Editing a minibinder against a Rhodococcus DUF3263 protein

The target is a DUF3263 domain-containing protein from Rhodococcus, possibly a single domain of it: MNATELSILEMEKRYYQYASSKEEAIRNELSLSPIRYYQKLASIIDNPEVIAAEPVLTGRLRRIRDRASERRCHRPRSA

The starting minibinder is: SPESDGVLTEEAKLLVIRAEFLIGNLEEAEEPSEEGVEQFMRVMRRLGELNAKLRRAYERMRRILEEAPRVTKEVVEELAEILYSVLGEIEQ

In silico complex, binder last:
């Protein structure tokens, strides 16, 4: 796990709930756009070493992603 | 399917990842923040610039927020349902 990935995990722990200052911190402290930040986050939470190191954090973030996928599949009607 | 109206650009796919984390965090919060909803809506506005179905979803979400006296868990759940419904329609 590289330094950028560790910094992303620390940012998620700091900003348990969203705040407008999070995007400033992402840009200023990590030198990432929010888009790249979330792209990397989505990859990081599937890494077995990261899951083992941060089971509560990754568990929450993976639950959020899995709910999104499940809800799309259970849509009540098709277009 | 090669239908442009139902296909997300690469930029839109990345924005959807961000939107899903934003709304998911809002749904799990004990008290959803107005700042978090505002940021979710900025992402949805940009998505609406990239995809016609997402633009209609954004407009529905805007009306809900204009009519709501404050941000509640029920409001956040309604925004989430609109997002997931339109993403299911887009399929992929």
């Amino acid at each position: 796990m590289n330094a950028t990935e560790l910094s992303i995990l620390e940012m998620e722990k700091r900003y348990y709930q969203y705040a407008s200052s999070k995007e400033e911190a992402i840009r200023n402290e990590l030198s990432l756009s929010p888009i790249r930040y979330y792209q990397k986050l989505a990859s990081i939470i599937d890494n077995p070493e990261v899951i083992a190191a941060e089971p509560v954090l990754t568990g929450r973030l993976r639950r959020i992603r899995d709910r999104a996928s499940e809800r799309r599949c259970h849509r009540p009607r098709s277009a | 399917s090669p239908e442009s109206d139902g296909v997300l650009t690469e930029e839109a796919k990345l924005l959807v990842i961000r939107a899903e984390f934003l709304i998911g965090n809002l749904e799990e919060a004990e008290e959803p923040s107005e700042e978090g909803v505002e940021q979710f809506m900025r992402v949805m506005r940009r998505l609406g610039e990239l995809n016609a179905k997402l633009r209609r979803a954004y407009e529905r979400m805007r009306r809900i927020l204009e009519e709501a006296p404050r941000v509640t868990k029920e409001v956040v759940e309604e925004l989430a349902e609109i997002l997931y419904s339109v993403l299911g329609e887009i399929e992929q």

Every structure and outcome here is a computed prediction, and none is a laboratory measurement.

What does E20A/Q39R/E81S do? The binder's Glu20 lies against target Ala68 and pairs with Arg72, its Gln39 touches target Glu23, and its Glu81 pairs with target Arg71. The modelled interface improves, and this variant becomes the parent sequence. In a shifted pose, the new Arg39 forms a salt bridge with target Glu23 and packs on Ala19 and Ser20. That may help offset the salt bridges given up at binder positions 20 and 81.

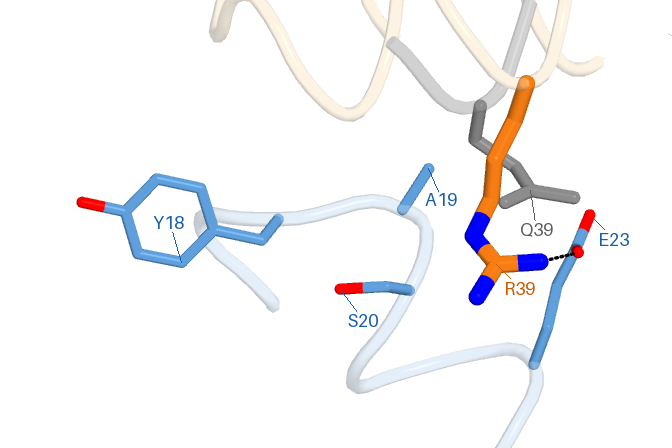
Q39R beside target Tyr18, Ala19, Ser20 and Glu23, with the old side chain gray, the new one orange and the target blue. In every panel, a dashed line is a polar contact in that particular model; some don't hold up in repeat predictions, and the text doesn't count them.

How does L15F/G24D/E28D fare? In the binder's first helix, Leu15 rests on target Ile35, Gly24 grazes target Ile64 and Arg67, and Glu28 reaches target Arg60 and Ile64. The modelled interface deteriorates sharply. No reliable pose emerges, so it is only a guess that Asp24 crowds the space glycine leaves open.

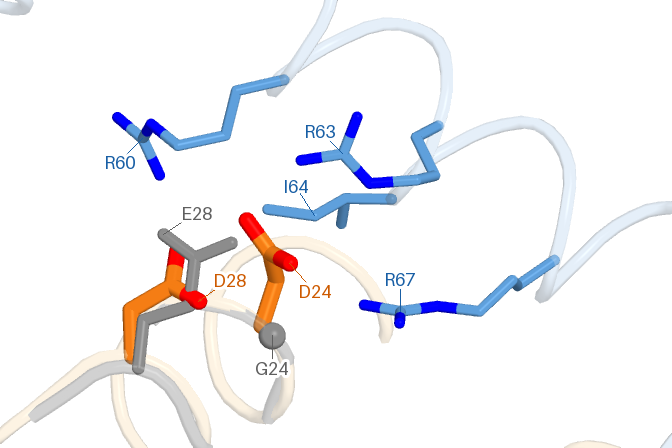
E28D and G24D, overlaid on the parent pose, near target Arg60, Arg63, Ile64 and Arg67.

What about N25D/R39E? The binder's Asn25 hydrogen-bonds to target Arg60, while its Arg39 pairs with target Glu23. The modelled interface deteriorates, and the binder's placement becomes uncertain. Repulsion from target Glu23 could contribute in this sequence, but there are no dependable contacts to check.

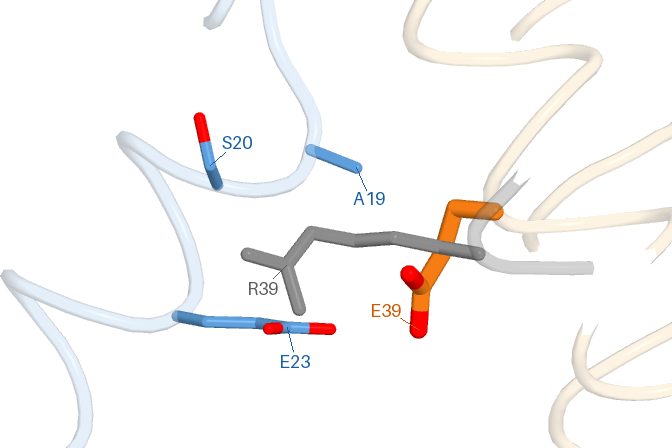
R39E near target Ala19, Ser20 and Glu23.

What happens with R18Y/N25D/E31R? The binder's Arg18 pairs with target Glu23 and packs on Pro34 and Tyr38, but sits near the like charge of target Arg27. Binder Asn25 bonds to target Arg60, and Glu31, in a loop, has no steady partner. Here the modelled interface improves greatly, and the edits enter the parent sequence. The new Tyr18 keeps the packing without the charge, Asp25 makes a salt bridge with target Arg60, and Arg31 stays free. A ring probably suits the proline and tyrosine surface, though the credit cannot be divided.

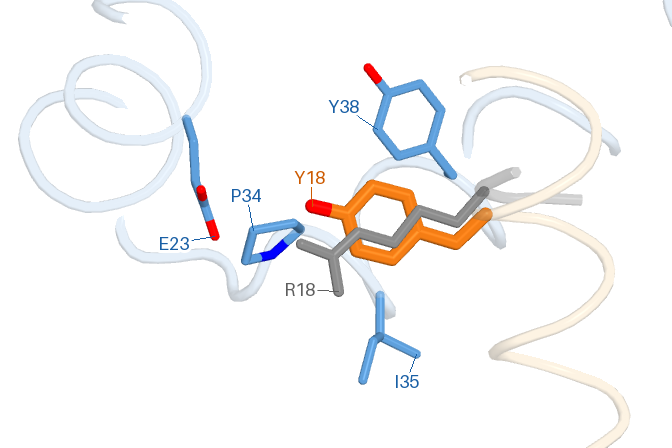
R18Y near target Glu23, Pro34, Ile35 and Tyr38.

Where does F21M/E35D lead? The binder's Phe21 nestles among target Tyr38, Leu41, Ala42, Ile45, Leu61 and Ile64, and Glu35, in its second helix, hydrogen-bonds to target Ser20. The modelled interface deteriorates badly, leaving no trustworthy pose. Flexible methionine may fill this hydrophobic pocket less well than a ring, and aspartate has a shorter reach than glutamate.

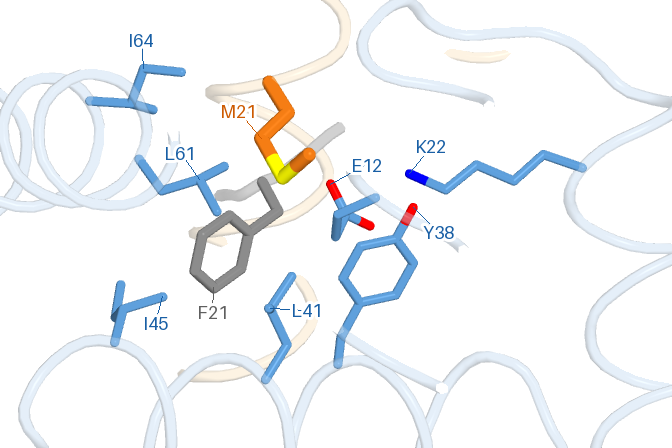
F21M among target Glu12, Lys22, Tyr38, Leu41, Ile45, Leu61 and Ile64.

What comes of Y18F/G24M/D25H? The binder's Tyr18 lies on target Pro34 and Tyr38, Gly24 skims target Ile64, and Asp25 pairs with target Arg60. A large deterioration of the modelled interface follows. Phe18 retains the packing and Met24 meets target Ile64, but His25 drops the salt bridge, and binder Glu27 and Glu28 lose pairings with target Arg63 or Arg67. The new bulk may push the helix off these arginines.

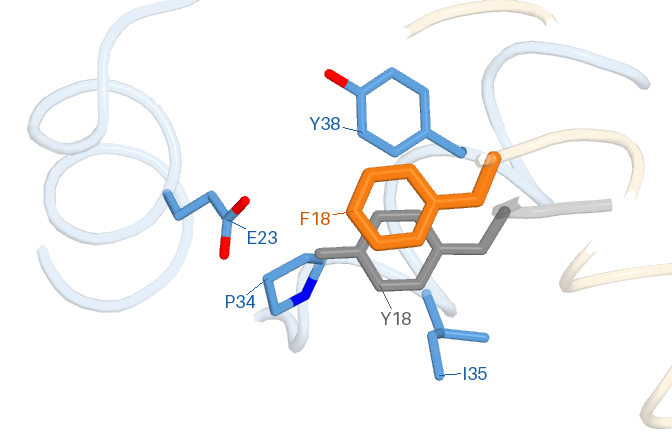
Y18F near target Glu23, Pro34, Ile35 and Tyr38.

And L15V/E30K/E91D? The binder's Leu15 touches target Ile35, Glu30 has no regular contact, and Glu91, near the chain's end, pairs with target Arg72. The modelled interface deteriorates. As the pose moves, Val15 hardly reaches target Ile35, Asp91 lies against target Glu70, and Lys30 remains unengaged. The shortened side chains may fall short of their old partners.

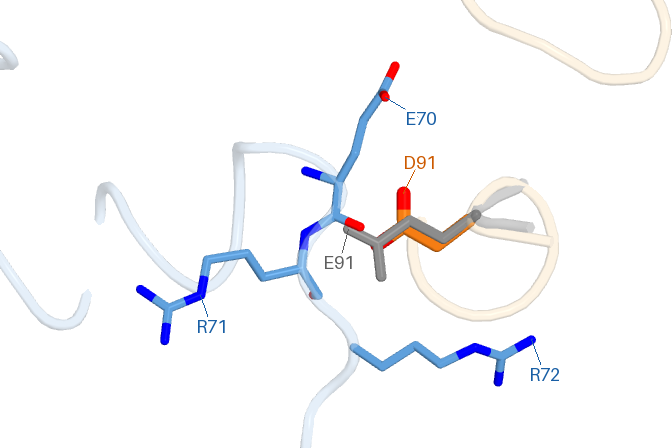
E91D, with the old binder overlaid on the new pose, near target Glu70, Arg71 and Arg72.

How does Y18K/G36Y turn out? The binder's Tyr18 covers target Pro34 and Tyr38, and its Gly36 just brushes the target's own Tyr18. The modelled interface deteriorates steeply. Lys18 pairs with target Glu23 but leaves Pro34, while Tyr36 presses on target Tyr18 and Ala19. The salt bridge may be a poor trade for ring packing, or position 36 may lack room.

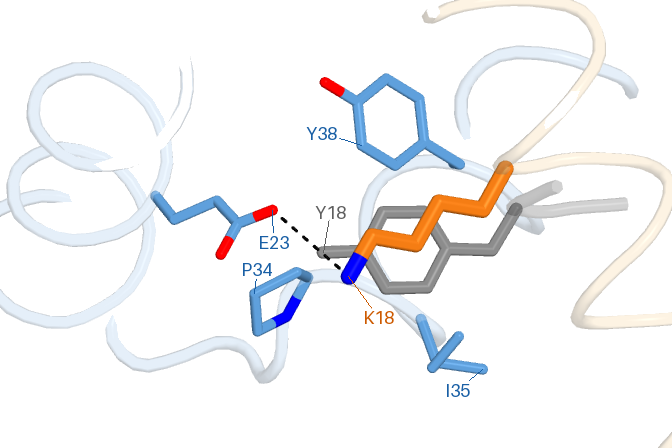
Y18K near target Glu23, Pro34, Ile35 and Tyr38.

What does I17H/A20E/G36V bring? The binder's Ile17 packs on target Tyr38, while Ala20 and Gly36 lightly touch target Ile64 and Tyr18, respectively. Deterioration of the modelled interface is severe. Glu20 regains target Ala68 and Arg72, and Val36 meets target Tyr18, but His17 trades target Tyr38 for Ala42. A polar ring beside the hydrophobic pocket is one plausible cost, and replacing Gly36 is another.

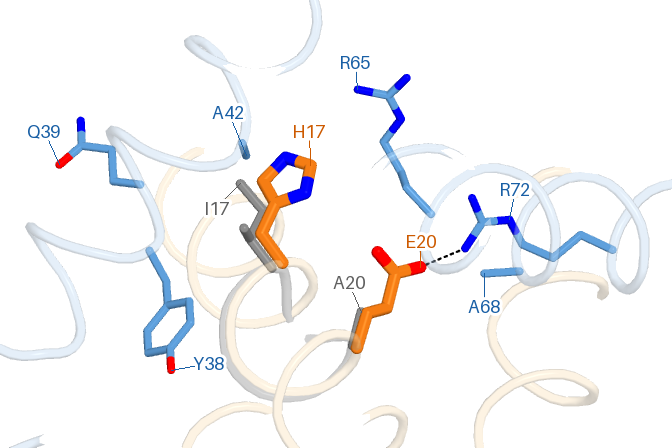
I17H and A20E near target Tyr38, Gln39, Ala42, Arg65, Ala68 and Arg72.

What is the effect of L15F/E27Y/A80I? The binder's Leu15 sits on target Ile35, Glu27 pairs with target Arg67 and Arg71, and Ala80, in the fourth helix, grazes target Arg71. The modelled interface deteriorates. Phe15 still meets target Ile35, but Tyr27 and Ile80 only skim target Arg67. Binder Asp25 and Glu28 also lose target Arg60 and Arg63, so a broad loosening of charge pairs may be responsible.

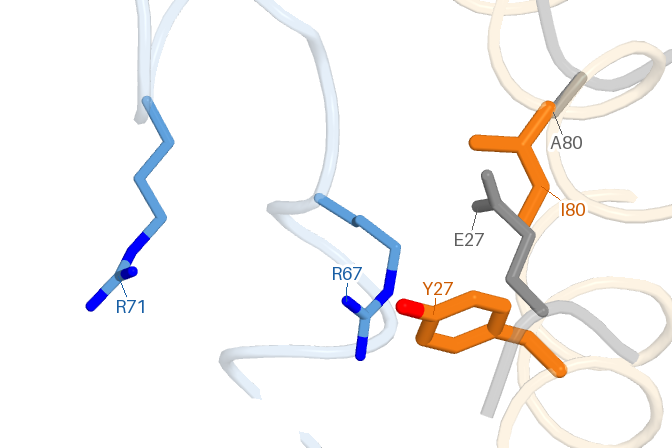
E27Y and A80I near target Arg67 and Arg71.

How about L15I/A20N/E27K? The binder's Leu15 contacts target Ile35, Ala20 is just within reach of target Ile64, and Glu27 bridges to target Arg67 and Arg71. The modelled interface holds about level, so the parent sequence stays. Ile15 and Asn20 make only faint contact, and Lys27 puts a positive charge near target Arg67. The salt bridges from binder Glu27 appear dispensable.

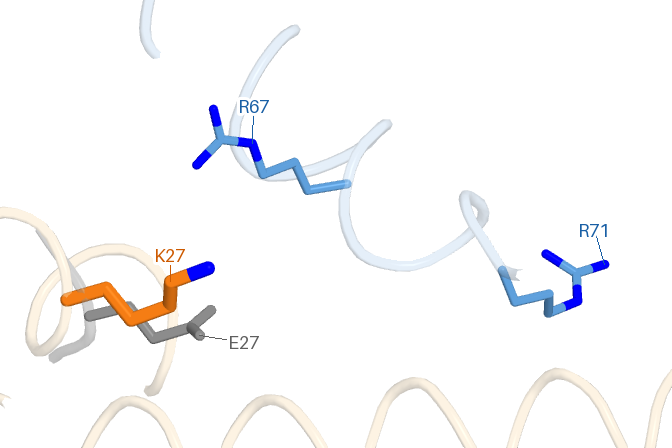
E27K near target Arg67 and Arg71.

What follows from E28Y/R39K/L87P? The binder's Glu28 pairs with target Arg63 and Arg67, Arg39 with target Glu23, and Leu87 leans on target Arg72. Little changes in the quality of the modelled interface, and the edits are not kept. The pose shifts, with Tyr28 lying on target Arg60, Lys39 preserving the salt bridge and Pro87 losing contact. Binder Glu91 also leaves target Arg72, suggesting that this edge matters little.

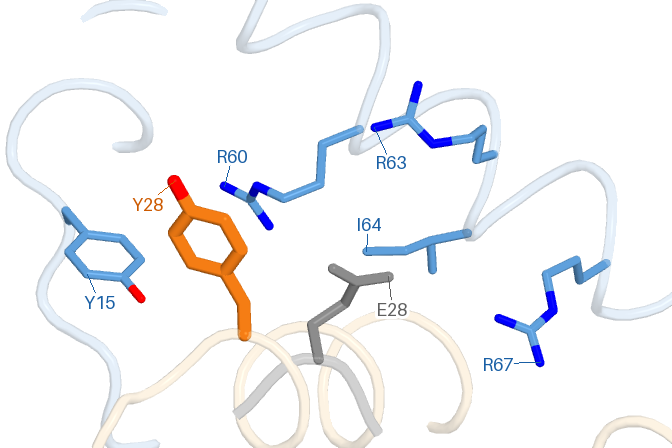
E28Y near target Tyr15, Arg60, Arg63, Ile64 and Arg67.

What does E27K/G88A do? The binder's Glu27 pairs with target Arg67 and Arg71, and Gly88 skirts target Arg72. The modelled interface is essentially unchanged, and the parent sequence stands. Lys27 sits near target Arg67, and Ala88 has no lasting contact. Exposed charge pairs compete with water, which may explain why this reversal is tolerated.

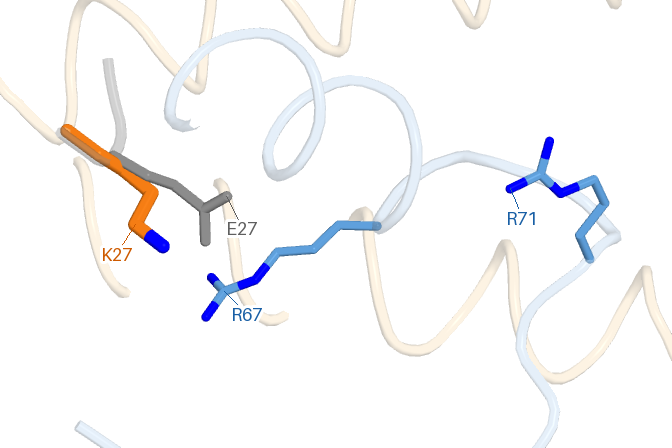
E27K beside target Arg67 and Arg71.

How does F21T/Y84F fare? The binder's Phe21 fills the pocket between target Tyr38 and Leu61, and Tyr84 rests on target Ala68 and Arg71. The modelled interface deteriorates drastically, with no dependable pose. Small, polar threonine would leave much of the pocket empty, making it a likelier cause than the hydroxyl removed at position 84.

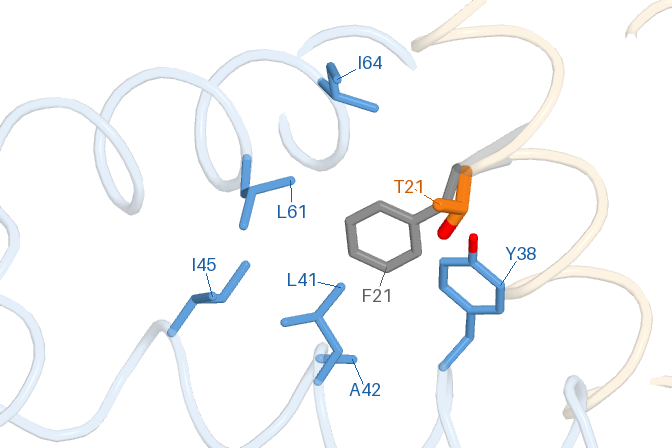
F21T, overlaid on the parent pose, among target Tyr38, Leu41, Ala42, Ile45, Leu61 and Ile64.

What happens with R39Y/G88Y/E91L? The binder's Arg39 touches target Tyr18 and pairs with Glu23, while Gly88 grazes target Arg72 and Glu91 pairs with it. The result is a far poorer modelled interface and an uncertain pose. Bulky, less polar groups may suit these charged edges badly, though no contacts are available to show it.

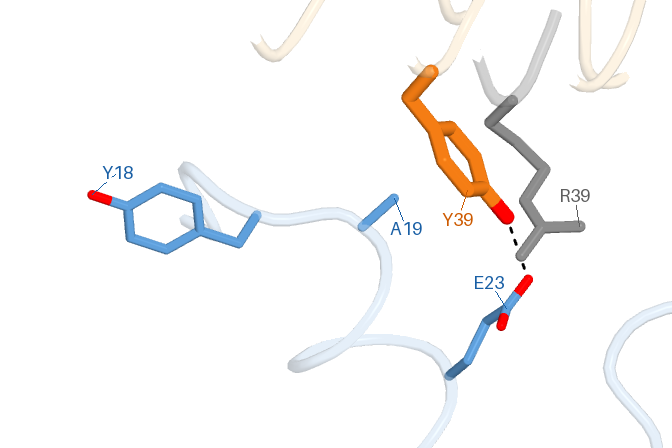
R39Y near target Tyr18, Ala19 and Glu23.

What about R39E/R60E? The binder's Arg39 lies on target Tyr18 and pairs with Glu23, and the binder's own Arg60, in its third helix, makes no steady contact. The modelled interface improves, and both edits join the parent sequence. Glu39 still packs on target Tyr18 despite the nearby charge of Glu23, and Glu60 stays clear. The contacts do not explain the gain, although a more negative binder may complement this arginine-rich site. R39E also features in the less successful third step, so its effect may depend on the surrounding sequence.

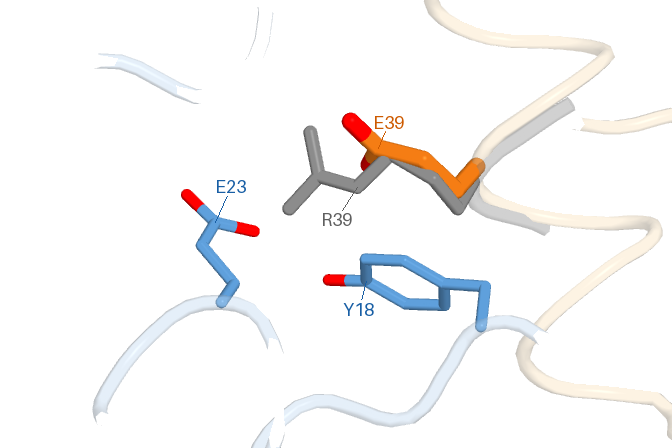
R39E near target Tyr18 and Glu23.

Where does L14E/I17L/E35S lead? The binder's Leu14 packs on target Ile35 and Gln39, Ile17 on target Tyr38, and Glu35 touches target Tyr18 and bonds to the backbone of Ser20. The modelled interface deteriorates heavily. In an altered pose, Glu14 hydrogen-bonds to target Gln39, Leu17 turns to target Arg65, and Ser35 scarcely reaches target Ser20. Lost hydrophobic packing along the first helix is a likely cost.

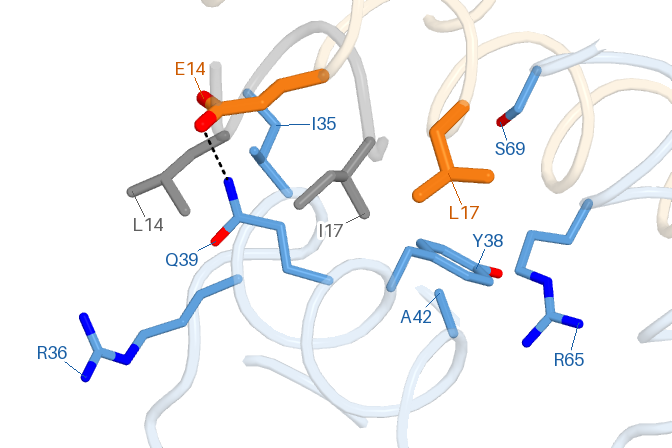
I17L and L14E near target Ile35, Arg36, Tyr38, Gln39, Ala42, Arg65 and Ser69.

What comes of L22W/E28K/E39V? The binder's Leu22 and Glu39 both touch target Tyr18, and Glu28 pairs with target Arg63 and Arg67. This step brings a large deterioration in the modelled interface. The binder shifts, Trp22 reaches target Ala19, Glu23 and Tyr38, Val39 hardly touches target Glu23, and Lys28 bonds to the backbone of target Glu12 while facing Arg60. Binder Asp25 loses that arginine, so both bulk and repulsion may be displacing the helix.

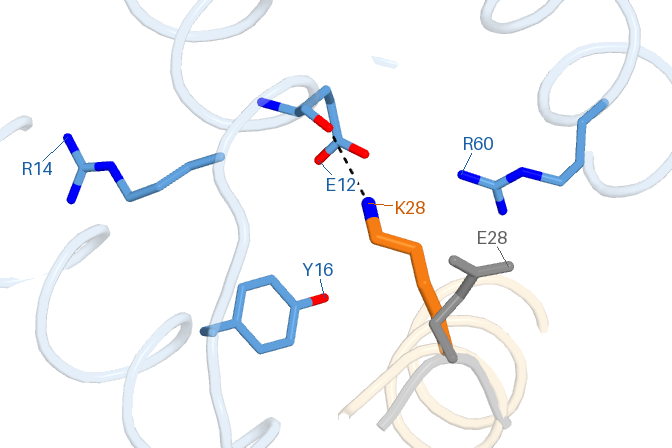
E28K, with the old binder overlaid on the new pose, near target Glu12, Arg14, Tyr16 and Arg60.

And L14F/G24Y/E35L? The binder's Leu14 lies on target Ile35 and Gln39, Gly24 skims target Ile64 and Arg67, and Glu35 bonds to the backbone of target Ser20. The modelled interface deteriorates greatly. Phe14 adds target Tyr38 and Tyr24 engages target Arg60 and Ile64, but Leu35 loses the hydrogen bond. The pose moves and binder Leu15, Ile17 and Leu22 lose their packing, as though the new rings prop the helix away.

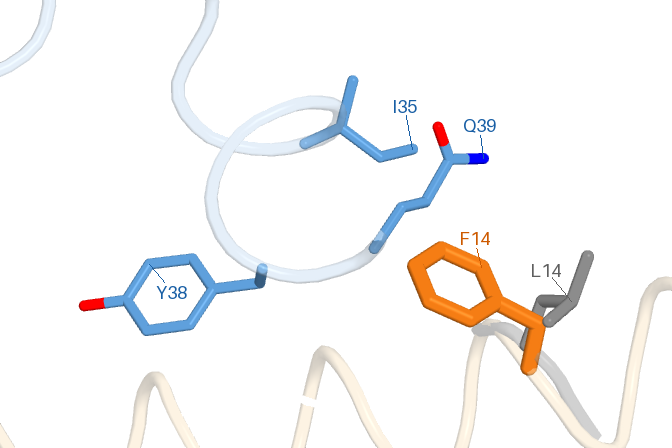
L14F, with the old binder overlaid on the new pose, near target Ile35, Tyr38 and Gln39.

The best design is the parent sequence left by R39E/R60E. It differs from the start by R18Y/E20A/N25D/E31R/Q39E/R60E/E81S, and its modelled interface is much improved and confidently predicted: SPESDGVLTEEAKLLVIYAAFLIGDLEEAERPSEEGVEEFMRVMRRLGELNAKLRRAYEEMRRILEEAPRVTKEVVEELASILYSVLGEIEQ

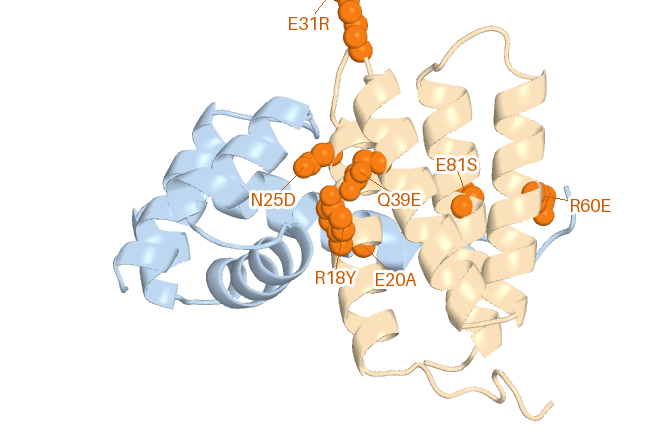
The final complex, with the target pale blue, the binder pale orange and side chains that differ from the start as orange spheres.

The predictions favor a binder built around its first helix, though every step combines edits, so preferences at single positions are inferences. Phe21 fills the pocket of target Tyr38, Leu41, Ala42, Ile45 and Leu61. Medium-sized hydrophobic side chains at binder positions 14, 15 and 17 cover target Ile35, Gln39 and Tyr38, and a tyrosine at 18 lies on target Pro34 and Tyr38. Binder Asp25 pairs with target Arg60, and Glu28 with target Arg63 and Arg67, although tyrosine at 28 is tolerated. Binder Leu22, Glu35 and Glu39 gather around target Tyr18, with Glu35 long enough to bond to the backbone of target Ser20.

The predictions are more forgiving at binder positions 27, 87 and 91, and position 39 accepts either charge in the right setting. They disfavor variants that replace Phe21, fill the space at Gly24 or Gly36, shorten Glu35 or make it hydrophobic, or put polar groups at 14 and 17, even when those variants gain new contacts.